A phenylalanine on a helix anchors this site, with polar neighbours beside it and a pair of methionines on a nearby strand. It belongs to our target, a bacterial DUF1330 domain-containing protein. The binder is a nanobody, numbered sequentially along its chain.

Target: MEAYFIISYDIVDFETFQNYPPAVLGILQQYGGELLVSDTDAVVIEGERKMMHAIIKFPSQEMAMECFNSEEYQAVRAFRVNSTKDNTVIMAKAFNPNA

Starting nanobody: EVQLVESGGGLVQPGGSLTLSCAASGSISSIDIMAWYRQAPGKKRELVAGISKGGSTFYADSVKGRFTISRDNAKNSVYLQMNSLRAEDTAVYYCAVDSVRSGYKFHWGQGTLVTVSS

This is the structural model for those sequences.
Amino acid sequence: MEAYFIISYDIVDFETFQNYPPAVLGILQQYGGELLVSDTDAVVIEGERKMMHAIIKFPSQEMAMECFNSEEYQAVRAFRVNSTKDNTVIMAKAFNPNA
Amino acid sequence: EVQLVESGGGLVQPGGSLTLSCAASGSISSIDIMAWYRQAPGKKRELVAGISKGGSTFYADSVKGRFTISRDNAKNSVYLQMNSLRAEDTAVYYCAVDSVRSGYKFHWGQGTLVTVSS
């Protein structure tokens, strides 16, 4: 069953942050990850937005967590954590009404 | 190639105002973050303000309330309105932009000098 990282944050150190996207994209692909949304122009329908909203699809929860826990990802995670605030990073499962 | 042209720098008295402008041109099809940095003599370059494509802003504490960043996406231009200028705002101001195509790597302008002096 597919899984999704649903991500938002504000960027407060743009120079540090710019190291993160190019470093992380290849790592996501190694674990079957697909970047569906990376949007700094999100439209507020209701509530509040952050500067960045992103969604990453994985083939399974296991693949998503293996990616997140991998040495490769953990090595580049600091670029995001040290350059952003008010992070939300959550994993959600694909909707399956027949399960 | 991306080219950034800053303008609007100059000499101004304390308490005065200036508007900096930066226009991006060349091989940029989609600019994401636009930002202003500054570097005073003998100091490291520091972030002054940034603005996302959607208009979300960041300001350094030292300029919050005095400076306003804005952008015109149709013109690929970013502006910095600087009010209540102080001697410590004296620096070379640099425009920086990134895009998805550039791998989020900043492209930098050549800089415009702002001098705040009696």

That phenylalanine, Phe14, is surrounded by the binder's Ile33, Leu47, Phe58 and Phe106. Next door, target Glu15 forms a salt bridge with the binder's framework residue Arg45, while CDR2 lies against target Thr40, Asp41, Arg49 and Met51. Every structure and every change in binding here is computed, and none has been measured.

## Mutant 1

Problem: Is the K53R, F106H mutant a stronger binder?

Solution: No, it is predicted to be weaker. In the starting design, Lys53 rests on target Asp41, and Phe106 in CDR3 covers target Phe14, Glu15 and Gln18. The mutations preserve a positive charge and a ring, yet the mutant cannot be placed reliably, so the contacts leave the loss unexplained.

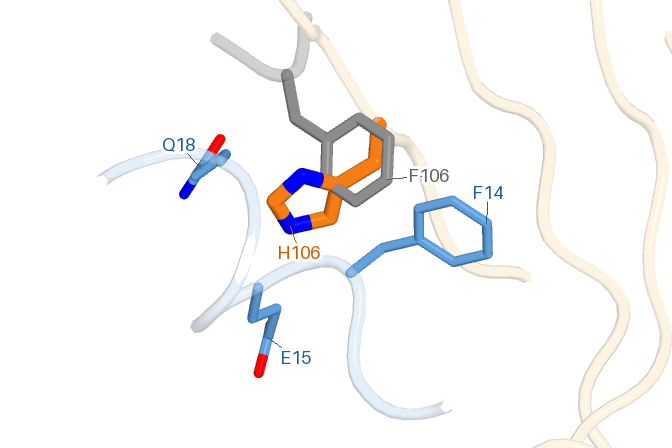
F106H beside target Phe14, Glu15 and Gln18, with the old side chain gray, the new one orange and the target blue. Each close-up shows one of several predicted models, with close polar atoms joined by dashes; the discussion ignores those that don't recur across predictions.

## Mutant 2

Problem: What happens to affinity with G50F, S52Y, G54K and F106S?

Solution: Predicted affinity falls, and no convincing complex emerges. The binder's Ser52 and Gly54 normally hydrogen-bond to the backbone of target Thr40. Enlarging three small CDR2 residues may prevent that close approach, while F106S removes a ring from beside target Phe14.

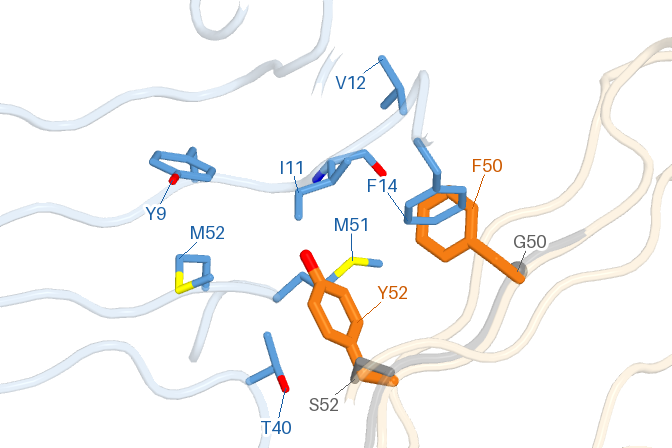
S52Y and G50F, laid onto the earlier design's pose, near target Phe14, Thr40 and Met51.

## Mutant 3

Problem: Is G54A with F106H a gain, a loss or neutral?

Solution: A predicted loss. Alanine adds a methyl group where CDR2 meets target Thr40 and Arg49, and histidine brings a more polar ring to target Phe14. Without a dependable structure, we cannot blame either. The starting design stays.

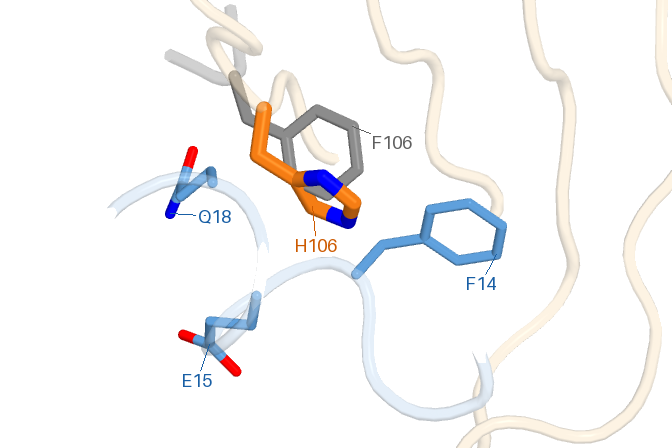
F106H with target Phe14, Glu15 and Gln18.

## Mutant 4

Problem: How do A35T, F58V, D98L and K105R affect complex formation?

Solution: It is predicted to be strongly favoured, and all four carry forward in the best design so far. Binder Thr35 reaches target Phe14, where alanine made no lasting contact, and Val58 keeps the contacts with target Val12 and Phe14 using less bulk. Leu98 replaces an aspartate that had no steady partner and grazes target Phe17 and Gln18. Arg105, like the lysine before it, only brushes that glutamine. Binder Tyr37 also gains a hydrogen bond to the backbone of target Glu15.

A better-fitting, less charged surface around target Phe14 is a plausible reason, though the credit belongs to the set.

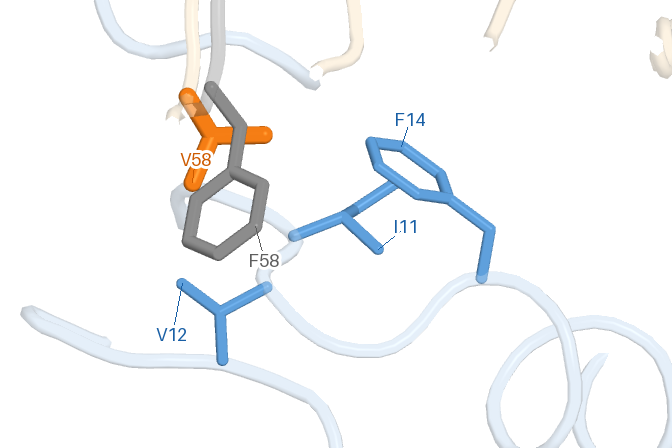
F58V with target Ile11, Val12 and Phe14.

## Mutant 5

Problem: Does adding Y104W and F106H make a stronger binder?

Solution: Yes, it is predicted to be stronger, and it becomes the best design so far. Binder Tyr104 lay on target Pro21 and Pro22 and hydrogen-bonded to Ser38. The larger tryptophan instead covers the target's hydrophobic Phe17, Pro21 and Met52. Binder His106 stays against target Phe14 and Glu15, keeps its backbone hydrogen bond to Gln18 and adds one from its side chain.

These gains appear to outweigh losing the binder's Tyr37 hydrogen bond and Trp108 contact with target Glu15. Notice that F106H also featured in two losses, so its surroundings may matter.

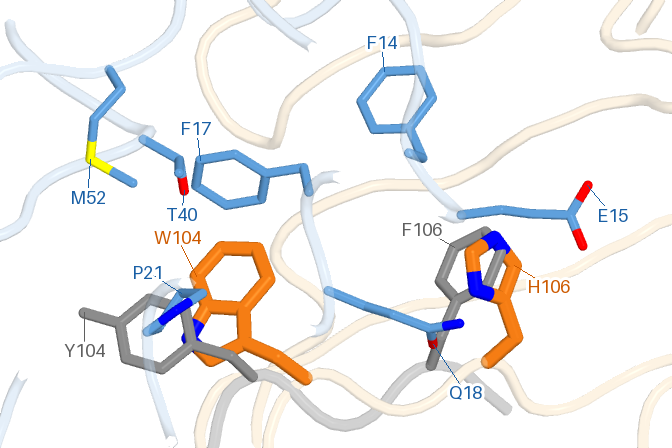
Y104W and F106H with target Phe14, Phe17, Gln18, Pro21 and Met52.

## Mutant 6

Problem: What happens to affinity when G54A and S56D are introduced?

Solution: Predicted affinity holds about steady, and neither is kept. Binder Ala54 preserves glycine's backbone hydrogen bonds and adds contact with target Asp41 and Arg49. Asp56 turns serine's hydrogen bond with that arginine into a salt bridge. However, binder Ser52 loses its bond to target Thr40, perhaps cancelling the benefit.

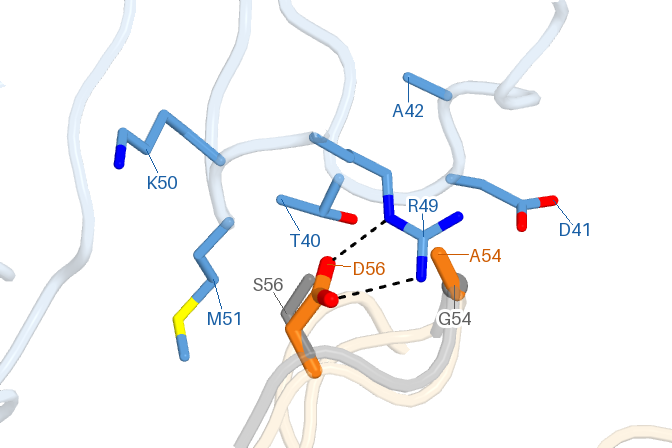
G54A and S56D with target Thr40, Asp41, Arg49 and Met51.

## Mutant 7

Problem: Gain, loss or neutral for G50I, G54M, T57Q and L98E?

Solution: A large predicted loss, with no trustworthy placement. Binder Leu98 now sits against target Phe14, which Gly50 just skims. Glutamate would put a charge beside that nonpolar ring, and the bigger CDR2 side chains may crowd the interface.

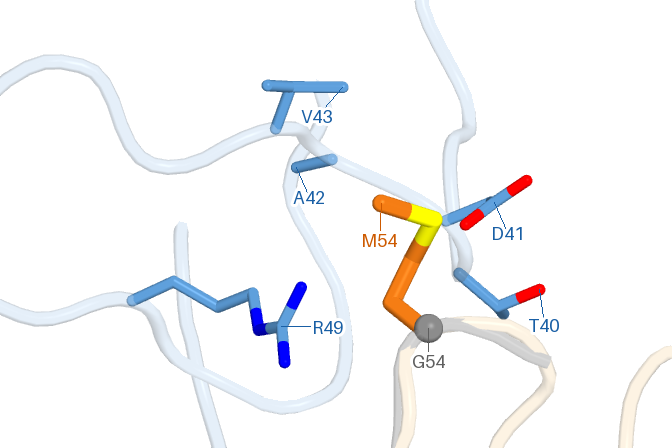
G54M, laid onto the earlier design's pose, near target Thr40, Asp41 and Arg49.

## Mutant 8

Problem: What do you predict for complex formation with S56D and V100P?

Solution: It is predicted to be essentially unaffected, and neither is kept. Binder Asp56 again forms a salt bridge with target Arg49 and stays against Met51. Neither valine nor proline at binder position 100 makes steady contact. A salt bridge need not beat a hydrogen bond, possibly because charges cost more to pull out of water.

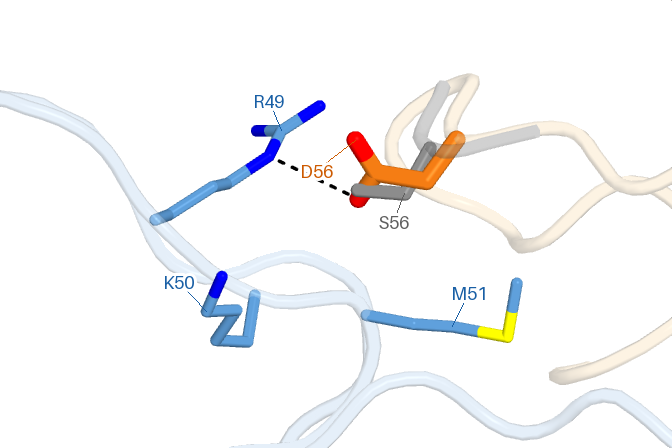
S56D with target Arg49, Lys50 and Met51.

## Mutant 9

Problem: Is the D32I, G50R, S56K, L98V mutant a stronger binder?

Solution: No, it is predicted to be far weaker, and its position on the target is uncertain. Isoleucine cannot reproduce the hydrogen bond from binder Asp32 to target Thr40. Lys56 would face the like charge of target Arg49, and Arg50 would bring bulk and charge toward target Phe14 just as its neighbour, binder Leu98, is shortened.

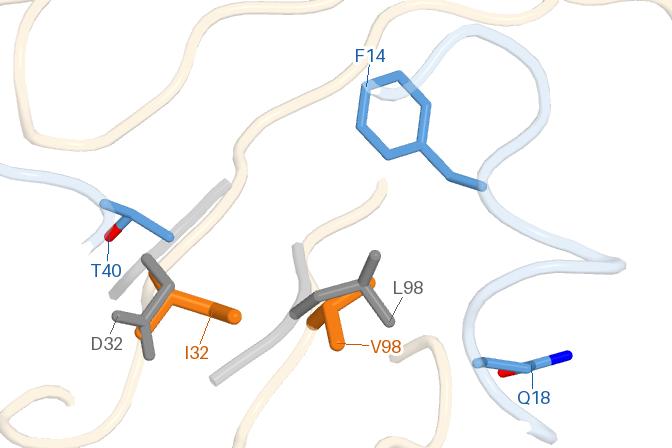
D32I and L98V, laid onto the earlier design's pose, near target Phe14, Gln18 and Thr40.

## Mutant 10

Problem: Where does affinity go with S52V, K53I, G54E and G103I?

Solution: It falls sharply in the prediction, leaving no reliable complex. Valine lacks the hydroxyl that binder Ser52 offers target Thr40. Losing Lys53 and gaining Glu54 also makes CDR2 more negative beside target Asp41, which may repel it. Binder Gly103 only skirted target Gln18 and Pro22, so its part is unclear.

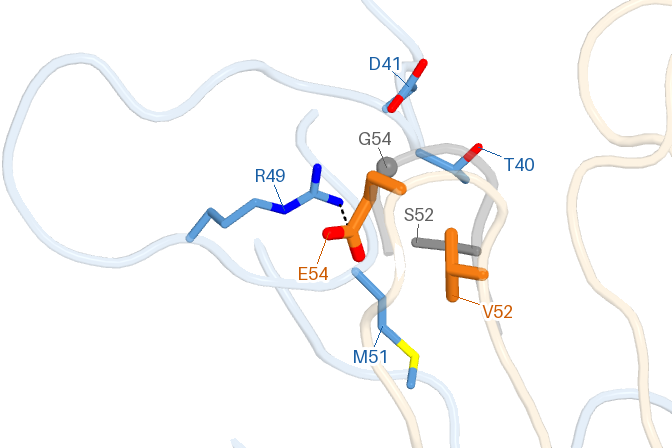
G54E and S52V with target Thr40, Asp41, Arg49 and Met51.

## Mutant 11

Problem: Would you label G50W with S52W a gain, a loss or neutral?

Solution: A heavy predicted loss. Binder Gly50 lies near target Phe14, and Ser52 fits against target Thr40 and Met51. The mutant has no credible docked structure, and the likeliest reading is that two tryptophans do not fit here.

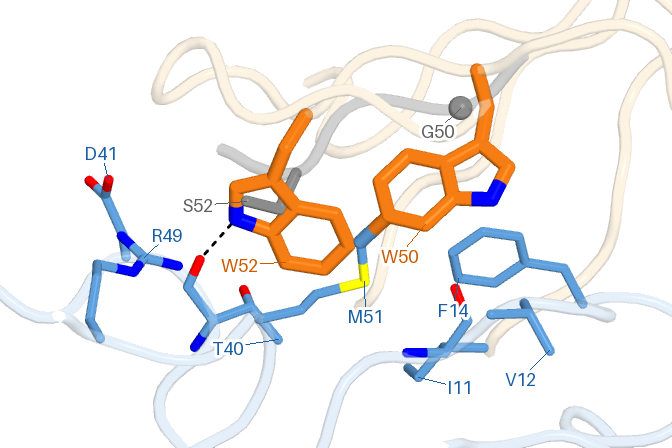
S52W and G50W with target Phe14, Thr40 and Met51.

## Mutant 12

Problem: How does complex formation respond to T35A, V58F, R105K and H106F?

Solution: It is predicted to be strongly disfavoured. All four restore starting residues. Binder Phe106 lacks histidine's side-chain hydrogen bond to target Gln18, Phe58 touches target Val12 but no longer Phe14, and Trp104 loses target Met52. Binder Ala35 and Lys105 keep their predecessors' contacts. The retained Leu98 and Trp104 seem unable to sustain the improvement alone.

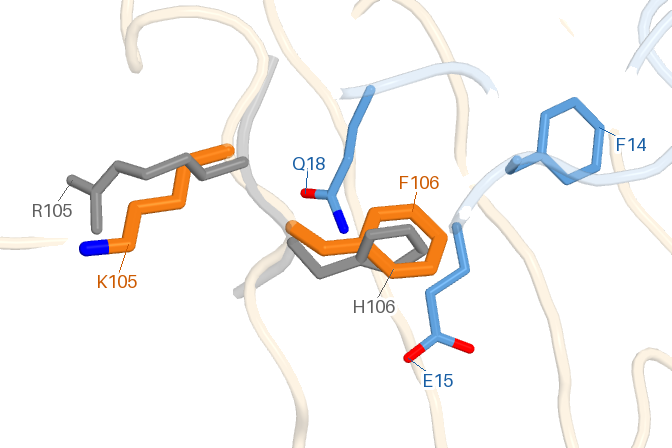
H106F and R105K with target Phe14, Glu15 and Gln18.

## Mutant 13

Problem: Do G54Y and R105Q give a stronger binder?

Solution: No, predicted binding is much weaker. Binder Tyr54 leans on target Asp41 and keeps the backbone bond to Arg49, but loses the one to Thr40. Binder Asp32 also leaves that threonine and sits near the like-charged Asp41, while Ser52 loses target Met51. New contacts, including a salt bridge from binder Asp61 to target Lys85, do not compensate. Since position 105 still only grazes target Gln18, tyrosine probably causes the shift.

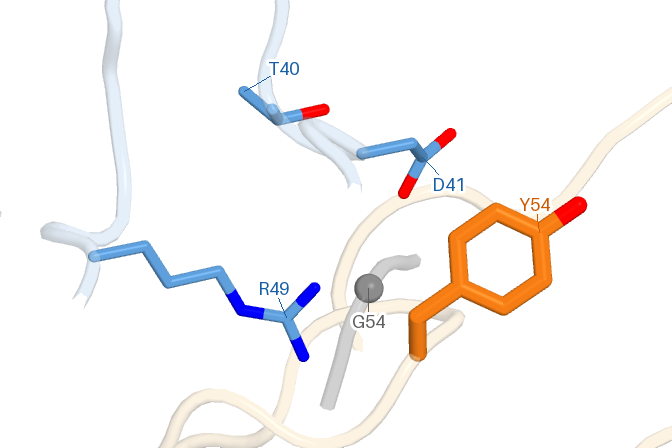
G54Y with target Thr40, Asp41 and Arg49.

## Mutant 14

Problem: What happens to affinity with K53S and V58F?

Solution: Computed affinity drops steeply. Binder Ser53 hardly reaches target Asp41, where lysine supplied both contact and opposite charge. Phe58 keeps target Phe14 but trades Val12 for Met51. Binder Asp32 loses target Thr40, and Tyr37 loses target Glu15, suggesting that the whole nanobody sits differently.

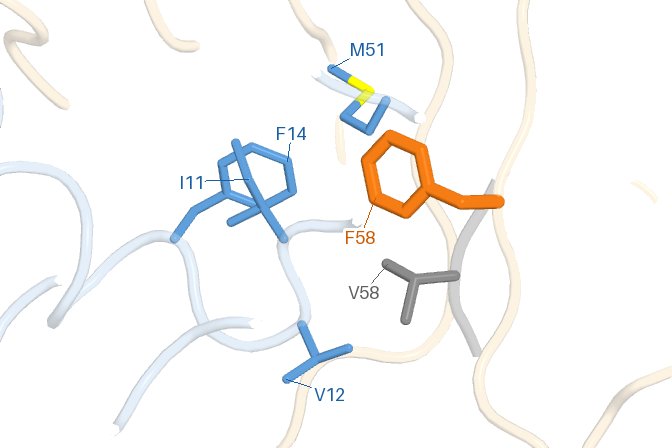
V58F with target Val12, Phe14 and Met51.

## Mutant 15

Problem: Are D32I, K53I, S56G and H106N together a gain, a loss or neutral?

Solution: A large computed loss, with no settled binding position. The first three remove the polar side chains that met target Thr40, Asp41 and Arg49. Asparagine can still hydrogen-bond, but lacks the ring that binder His106 laid against target Phe14. Any of these could contribute.

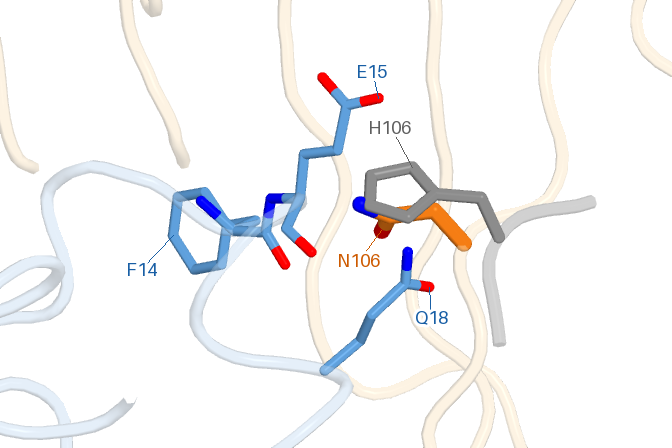
H106N with target Phe14, Glu15 and Gln18.

## Mutant 16

Problem: What should D32T, G50R, S52D and R105L do to complex formation?

Solution: It is predicted to be much less favourable, and the new contacts cannot be trusted. Aspartate cannot donate a hydrogen bond as binder Ser52 can, and would put a charge against target Met51. Arg50 may crowd target Phe14, and Thr32 may miss target Thr40. Binder Arg105 had little contact to lose.

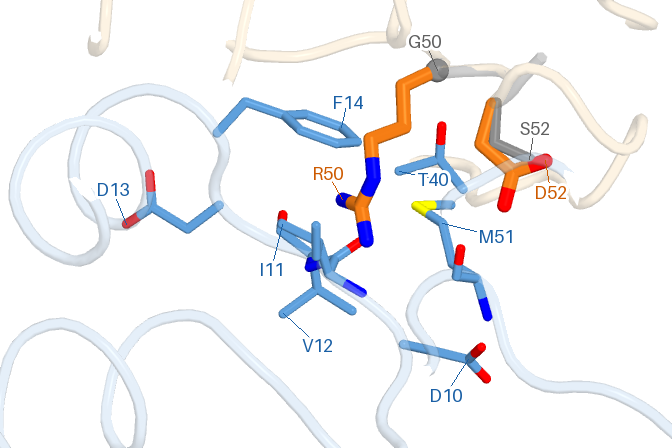
G50R and S52D, laid onto the earlier design's pose, near target Phe14, Thr40 and Met51.

## Mutant 17

Problem: Is the D32L, S52A mutant a stronger binder?

Solution: No, it is predicted to be far weaker, with no dependable complex. Binder Asp32 and Ser52 both hydrogen-bond to target Thr40, and neither new side chain can. Alanine is too small to crowd anything, which suggests that polar contact matters here as well as size.

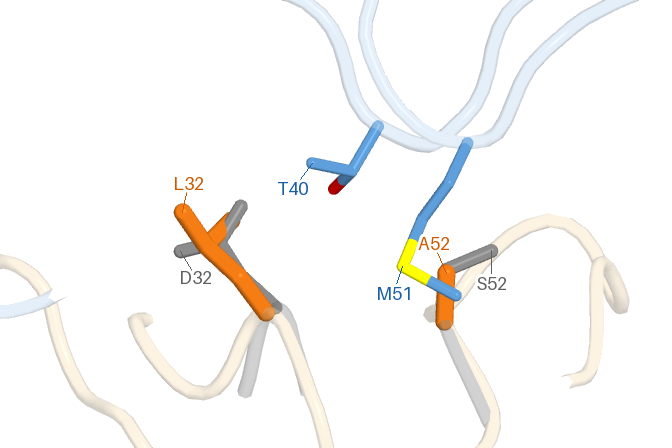
S52A and D32L with target Thr40 and Met51.

## What this target wants

The best design overall is mutant 5, carrying A35T, F58V, D98L, Y104W, K105R and F106H. It is predicted to bind far better than the start, with moderate confidence in the modelled interface.

Final nanobody: EVQLVESGGGLVQPGGSLTLSCAASGSISSIDIMTWYRQAPGKKRELVAGISKGGSTVYADSVKGRFTISRDNAKNSVYLQMNSLRAEDTAVYYCAVLSVRSGWRHHWGQGTLVTVSS

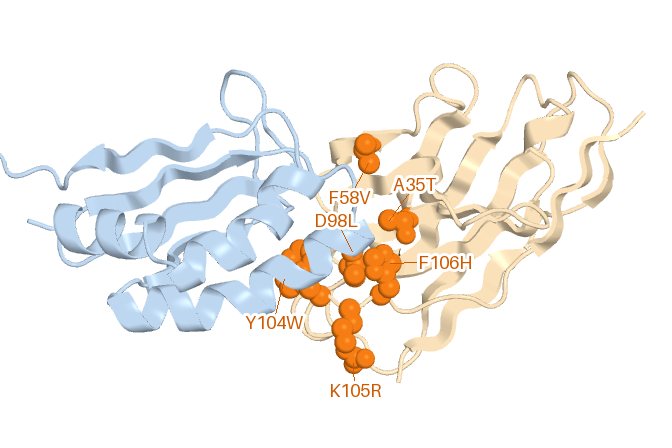
The final complex, with the target pale blue, the binder pale orange and the side chains that differ from the start as orange spheres.

The predictions favour an uncharged cradle for target Phe14, built from binder Ile33, Thr35, Leu47, Val58 and Leu98. Along the same target helix, they favour a broad aromatic, Trp104, over target Phe17 and Pro21 and nearby Met52, and a hydrogen-bonding ring, His106, at target Gln18. Binder Tyr37 and Arg45 meet target Glu15, though neither is varied here.

At the target's Thr40 and Asp41, the preference is for a close, polar fit: binder Asp32 and Ser52 for hydrogen bonds, Lys53 for opposite charge, and glycine or perhaps alanine at 54. Serine or aspartate at binder position 56 suits target Arg49.

The predictions disfavour bulk at binder positions 50, 52 and 54, phenylalanine at 58, charge beside target Phe14 and loss of the hydrogen bonds to Thr40. Because every mutant combines mutations, each preference remains an inference.